A nanobody against GDP-mannose pyrophosphatase

The surface we are looking at belongs to GDP-mannose pyrophosphatase from Deferribacterales. A loop and a short helical stretch display methionine, leucine and phenylalanine, and beside them runs a strand rich in glutamate. Our nanobody covers this patch with its three CDR loops and part of its framework. All the structures and binding outcomes here are computed, not measured.

Here is the target: MHRFWKSLHSKLRYQDHVLSVEHKTYSFSKINREMPFTVVNTSDWVVVIPETIEKKFVLVKQFRVGTTSVTLEFPGGAVSAGEEPKTAAVRELEEETGLIPGKLNYLGIINPNPAFMSNRCFAYSATGCRYDGNMNLDMFEDIEVEEYRQSQFDEMVKAGKITHSIVLAAYSLHLLNSA

And here is the starting nanobody: QVQLVESGGGLVQPGGSLRLSCAASGFSLWGEKLLNEGWFRQAPGQGLEAVAAIFARGGGTYYADSVKGRFTISRDNSKNTLYLQMNSLRAEDTAVYYCAAKRIGTIDSTGPDEYWGQGTLVTVSS

Folding the sequences together gives this model.
Amino acid sequence: MHRFWKSLHSKLRYQDHVLSVEHKTYSFSKINREMPFTVVNTSDWVVVIPETIEKKFVLVKQFRVGTTSVTLEFPGGAVSAGEEPKTAAVRELEEETGLIPGKLNYLGIINPNPAFMSNRCFAYSATGCRYDGNMNLDMFEDIEVEEYRQSQFDEMVKAGKITHSIVLAAYSLHLLNSA
Amino acid sequence: QVQLVESGGGLVQPGGSLRLSCAASGFSLWGEKLLNEGWFRQAPGQGLEAVAAIFARGGGTYYADSVKGRFTISRDNSKNTLYLQMNSLRAEDTAVYYCAAKRIGTIDSTGPDEYWGQGTLVTVSS
């Protein structure tokens, strides 16, 4: 808790199966003011940077309703209630790509948007991945699975073809944790 | 060019059997770039349902709960053909059945990452 900012109360404004929106009123003691802020609550997320035994990155193409576009992304998804982020990472990787990781490495936490979103994204890399698992067939029409060498992925980043902020943030953590 | 063609559909009485075939051309069903292959179905007025699948790298097989123990998916590499053996058929198995394959894409890939047959009708009726 910041010493000049104190949470006073909140009021739920909207809720569905994806998110809730609340108005949180804070006091700022330095100027003796109360101010309302919009906060969006949703589940925590995971993102996984998978690398096959042939040293290929595996990405998925998905239609995203928020931008009404197909986005090229590292695999990931929501952490279920009561689920550990590490477990969600392995599950989402298998469901979306059929990959089973050889080794899973934790990279850190990303805040999707700390200005008004309360959730966290837990980033992982997965090395030694093999297509030994079972992809979720409910996603058969919705997800395309793609392999790229790291140099090819880097060129796509440079060309502005990777636009998902979580993907770019996770990749920065990956690069700094790679020796 | 990749092409999938189903055959073996038709009219059958409840309790009967059918075997569906899906012949592939333009790639091997067992090809190194294939992620999975399988059968989907769509009953009138319903969404598409995955029925059975084989995962290419030894990931195993999948069966929908509604068909477990009655349907068997198999493949014959020498004939480049995927099969669905359907036993103990029920009225609720009535649908158009599609075979499909999903490949792993690369930067050099052209065309779609998934391929569908045109469908074959299975009608289970007295």

Numbering runs sequentially along each chain, without an antibody scheme, and replacements are always in the binder.

We begin with N36I/F55W. In CDR1, N36 rests against the target's F140, while F55 in CDR2 lies on the target's N134, M135 and L137. With this pair, the binder likely ranks below the starting design. The mutant cannot be placed reliably on the target, so contacts offer no explanation, and we keep the start.

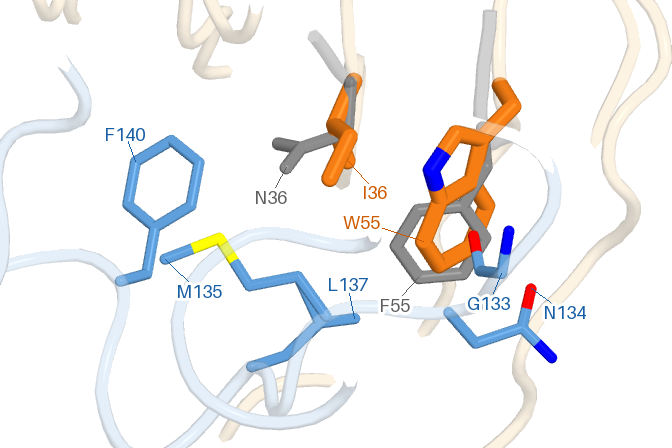
N36I/F55W is laid onto the earlier pose near target M135, L137 and F140, with old side chains gray, new ones orange and target residues blue. In every panel, a dashed line is a polar contact in that particular model; the text goes by what most predictions agree on, which may be fewer bonds.

Next comes F55L/I107Y, which changes that same phenylalanine along with I107, a CDR3 residue touching the target's Y148 and Q152. One would expect this mutant to bind more weakly than the start. Its position is also uncertain, and we cannot tell which replacement is responsible.

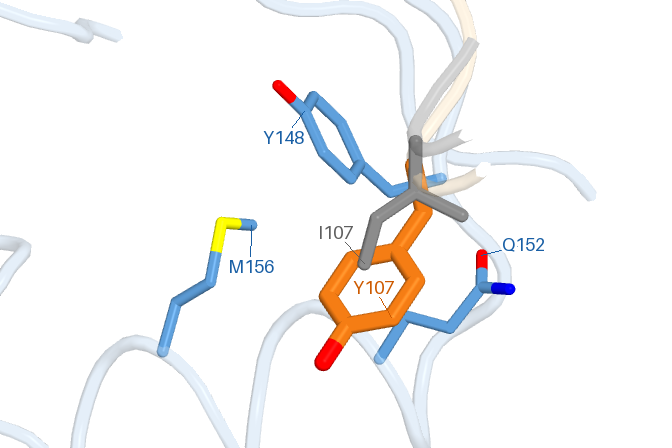
I107Y is shown with target Y148, Q152 and M156.

Now take F55W/D113S. Along with F55, it changes D113 in CDR3, which sits close to a like charge, the target's E144. The predicted effect is favorable, making this the best design so far. The pose shifts, and W55 contacts the target's G98, G133, M135 and M139, with a hydrogen bond to the G133 backbone. S113 only grazes the target's E144. The larger ring, relief of repulsion, or both may help.

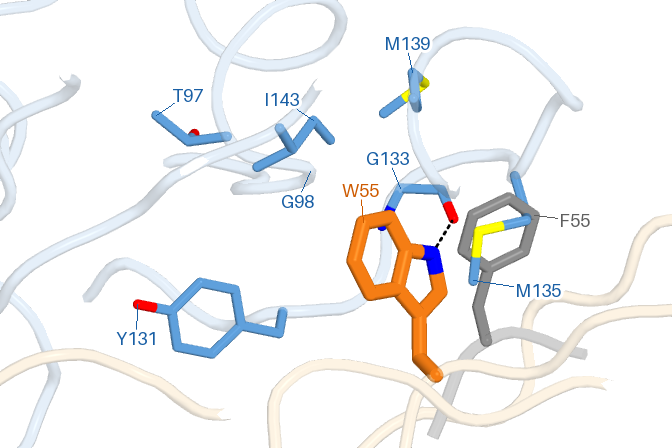
F55W is shown with target G98, G133, M135 and M139.

On that design we make N36I/E37V/S113D. Here N36 touches the target's M135 and F140, its neighbor E37 brushes F140, and S113 hardly reaches E144. Together, the replacements shift predicted binding very favorably, and we carry all three forward. In an adjusted pose, I36 meets the same two hydrophobic residues, V37 has no lasting target contact, and D113 again faces a like charge.

Notice that this sequence differs from our first mutant only by E37V, so that replacement matters greatly in this background. Direct contacts do not explain why. Perhaps removing a charge beside a hydrophobic interface lets the surrounding residues settle.

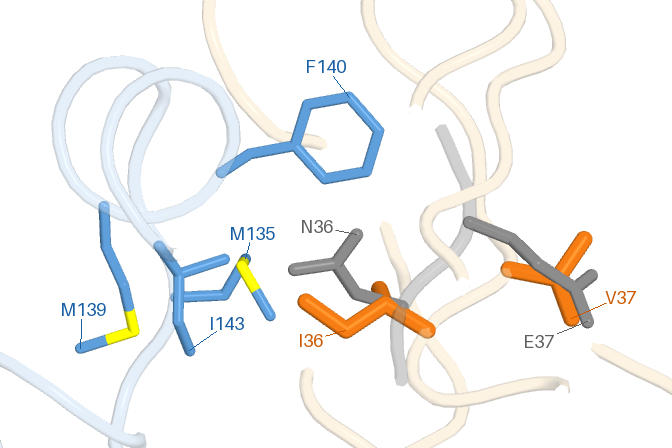
N36I/E37V is shown with target M135, M139, F140 and I143.

I104L/G105K takes us to CDR3, where I104 touches the target's V145 and E147, and G105 forms a backbone hydrogen bond with V145. The pair is predicted to impair binding. K105 gains a salt bridge to the target's E144 but also approaches its K61, and L104 keeps only E147. Losing the fit against V145 may outweigh the new attraction.

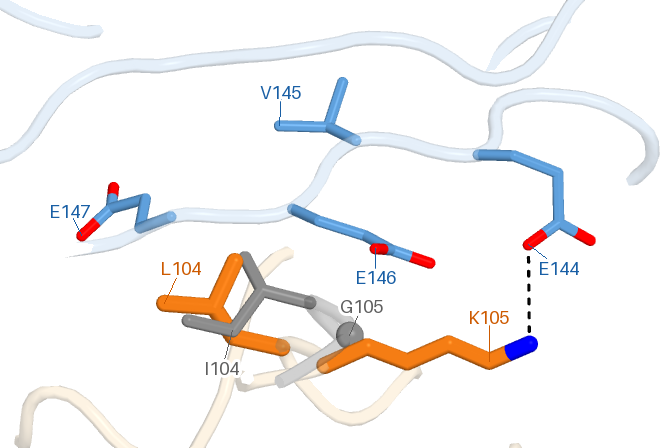
I104L/G105K is shown along target E144 to E147.

Consider I36Y/Y62F/K102V. I36 lies on the target's M135 and F140, and Y62 in CDR2 touches its N134 and hydrogen-bonds to the M135 backbone. K102 in CDR3 bonds to the target backbone at F140 and I143. With these replacements, the binder likely ranks far below the best design so far. Y36 and F62 still find hydrophobic partners, but V102 makes no stable contact. The lost lysine bonds are a plausible cause, though this mutant does not isolate them.

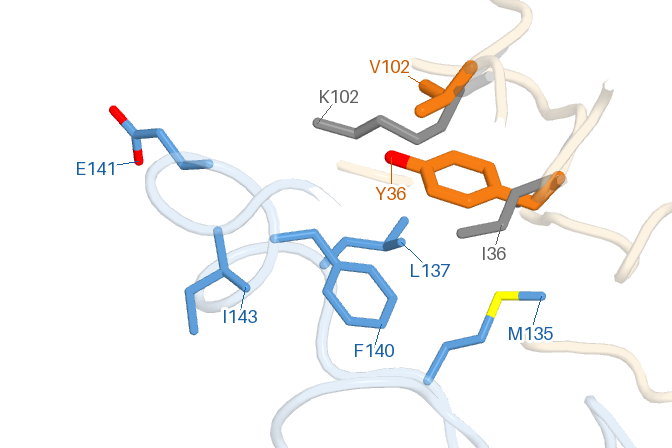
I36Y/K102V is shown with target M135, L137, F140 and I143.

In Y62F/A100R/I104V, the same tyrosine changes alongside two CDR3 residues: A100, against the target's F140, and I104, against its V145 and E147. One would expect much weaker binding than for the best design so far. R100 forms a salt bridge with the target's E141, and V104 spreads along the strand, but the pose moves and framework residues F40 and L48 lose the target's L137. Arginine may be too bulky for alanine's place.

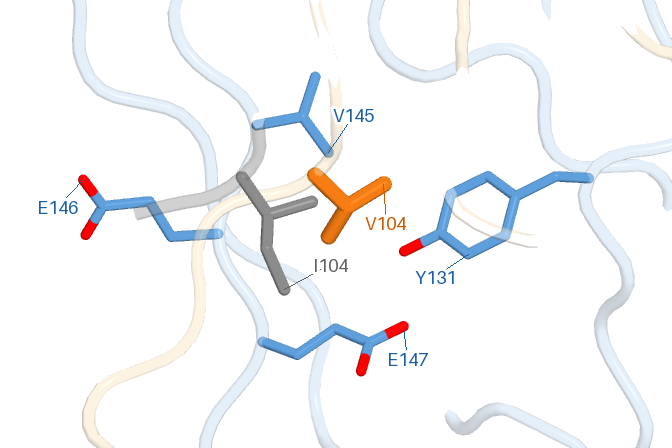
I104V is shown with target Y131, V145, E146 and E147.

What about K102W/T106W? K102 holds the target backbone at F140 and I143, while nearby T106 just skims the target's Y148. The computed effect is strongly unfavorable. No dependable pose emerges, but tryptophan probably cannot reproduce the bonds made by lysine's slender, flexible tip.

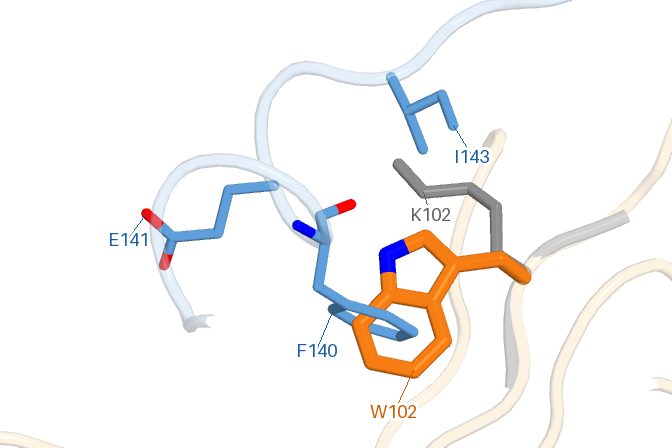
K102W is laid onto the earlier pose beside target F140, E141 and I143.

Back in CDR2, we have R57F/G60D. R57 lies on the target's Y131 and forms a salt bridge with its E147, though close to its K56. G60 pairs with the target's Y131, backbone to backbone. These replacements shift predicted binding very unfavorably. The placement is unresolved, so we can only infer: phenylalanine cannot keep the salt bridge, and aspartate may distort a turn that suits glycine.

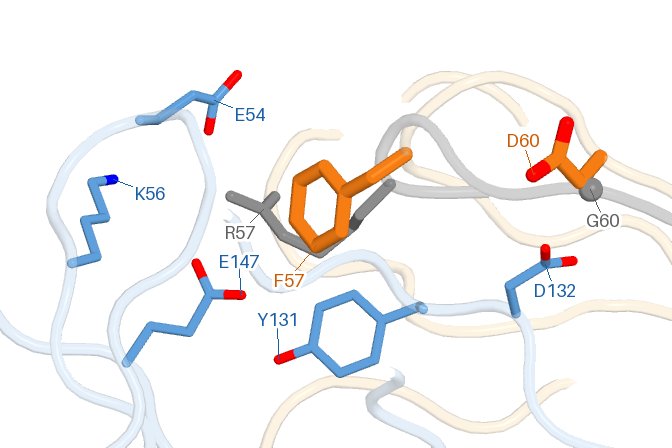
R57F/G60D is laid onto the earlier pose near target K56, Y131 and E147.

L35Y/W55N changes L35 in CDR1, which touches the target's Y131 and V145, and W55, which now covers the target from Y131 to M135 and reaches G98, M139 and I143. In the prediction, this greatly impairs binding. N55 keeps the hydrogen bond to the target's G133 but loses the broad packing, while Y35 bonds to the target's T97 backbone in a shifted pose. Added bulk at 35, perhaps combined with the missing ring, may be responsible.

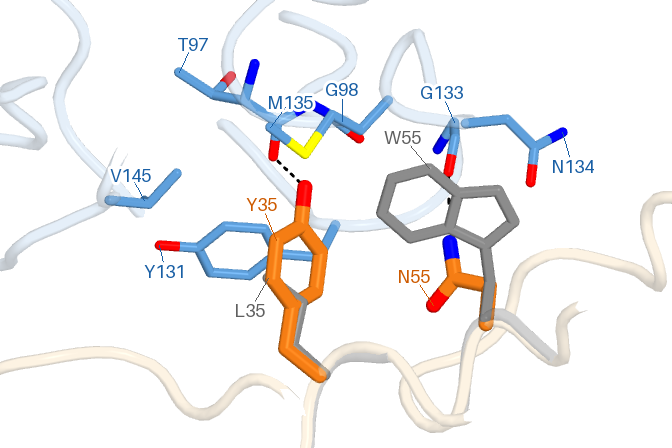
L35Y/W55N is shown near target T97, Y131 and G133, with the old binder laid onto the new pose.

Then comes K33N/W55N/E114L. Besides the tryptophan, it replaces K33 in CDR1, which has no regular partner, and E114 in CDR3, which touches the target's F140. This binder likely ranks alongside the best design so far, which we retain. N33 stays unengaged, N55 again bonds to the target's G133, and L114 contacts its F140 and E141. So asparagine at 55 can be tolerated, possibly because leucine at 114 compensates.

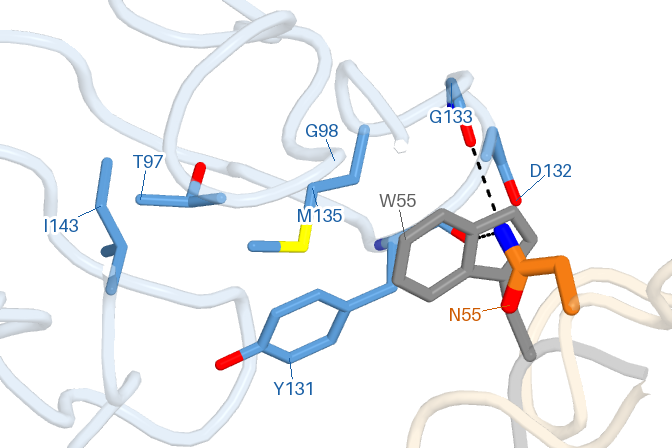
W55N is shown with target Y131, G133 and M135.

W55I/G60S replaces that broadly packed tryptophan and the glycine paired with the target's Y131. One would expect this mutant to bind far more weakly than the best design so far. The pose changes, and both new residues make only glancing contact around the target's G133 and N134. Losing packing and backbone hydrogen bonds together probably loosens CDR2.

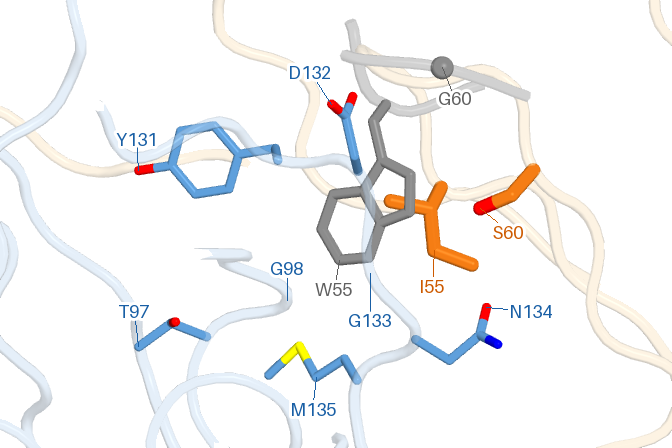
W55I/G60S is shown with target Y131, G133 and N134.

Now consider Y62F/I107S. Y62 touches the target's N134 and M135 and bonds to the M135 backbone, while I107 rests on the target's Y148. The predicted effect is favorable, and both replacements go forward. F62 keeps the packing without the hydrogen bond, and S107 scarcely reaches Y148. Contacts alone do not explain the gain, although phenylalanine may spare the cost of burying a hydroxyl.

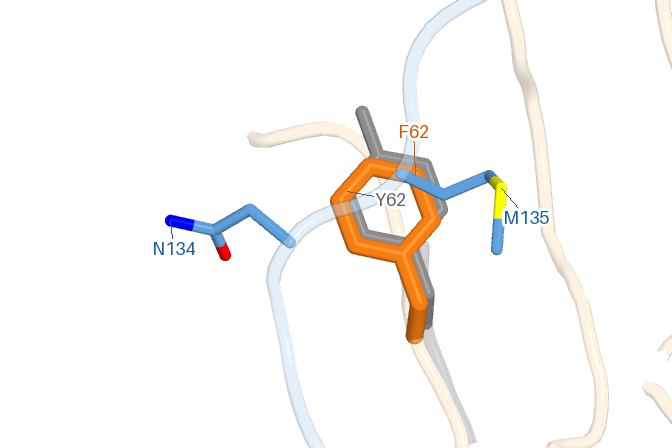
Y62F is shown with target N134 and M135.

From there we make F62Y/I104R/G105R. F62 lies on the target's N134 and M135, while I104 touches its V145 and G105 pairs with that residue's backbone. The combination shifts modelled binding very unfavorably. R104 and R105 form salt bridges with the target's E147 and E146, respectively, but the binder moves, Y62 reaches the target's F140, and framework contacts with its L137 are lost. Again, new charge pairs seem not to repay a disturbed fit.

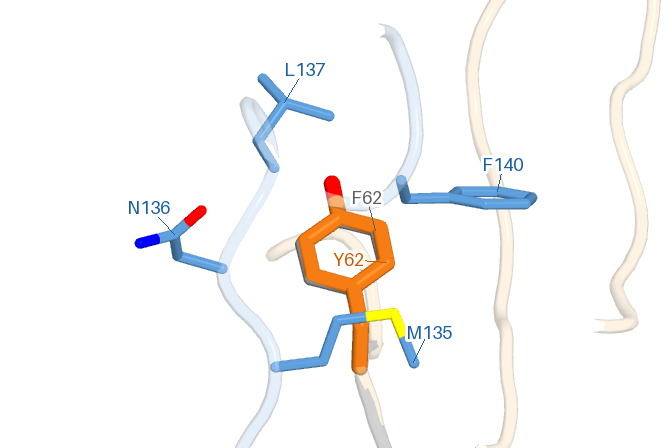
F62Y is shown near target M135, L137 and F140, with the old binder laid onto the new pose.

In G59Y/F62I/S107R, the original G59 in CDR2 brushes the target's R130 and Y131, F62 covers its N134 and M135, and S107 grazes its Y148. This set is predicted to impair binding severely. Y59 makes a backbone hydrogen bond to the target's D132 and R107 rests on its Y148, but I62 keeps only M135. A poorer CDR2 fit could explain the result.

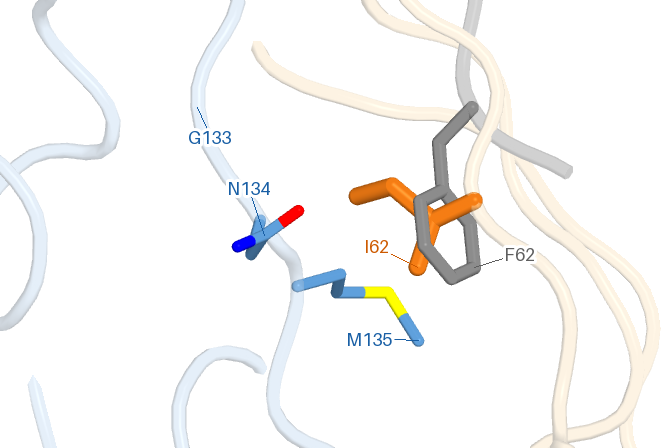
F62I is shown with target G133, N134 and M135.

The best design overall therefore carries N36I/E37V/F55W/Y62F/I107S. Its interface is confidently modelled, and it is predicted to bind far better than the start.

Here is its sequence: QVQLVESGGGLVQPGGSLRLSCAASGFSLWGEKLLIVGWFRQAPGQGLEAVAAIWARGGGTFYADSVKGRFTISRDNSKNTLYLQMNSLRAEDTAVYYCAAKRIGTSDSTGPDEYWGQGTLVTVSS

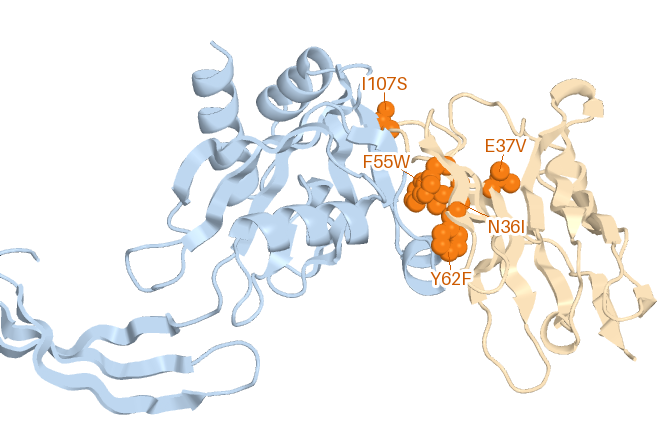
The final complex shows the target in pale blue and the binder in pale orange, with side chains that differ from the start as orange spheres.

So what does this target want? The predictions favor hydrophobic cover for its M135, L137 and F140, supplied by the binder's I36, F40, L48, F62 and W116, with small alanines at 50, 53 and 100. Next to these, they favor valine over glutamate at binder position 37. Tryptophan at 55 offers both broad packing and a hydrogen bond, although asparagine serves in one combination.

They also favor a hold on the target's backbone through the binder's K102, G60 and G105, with L35 and I104 against the target's V145 and R57 paired with its E147. Since replacements came in groups, most individual preferences remain inferences. With that caution, the predictions argue against added bulk at binder positions 35 and 100, against replacing K102 or the interface glycines, and against adding positive charges merely because the target strand is acidic.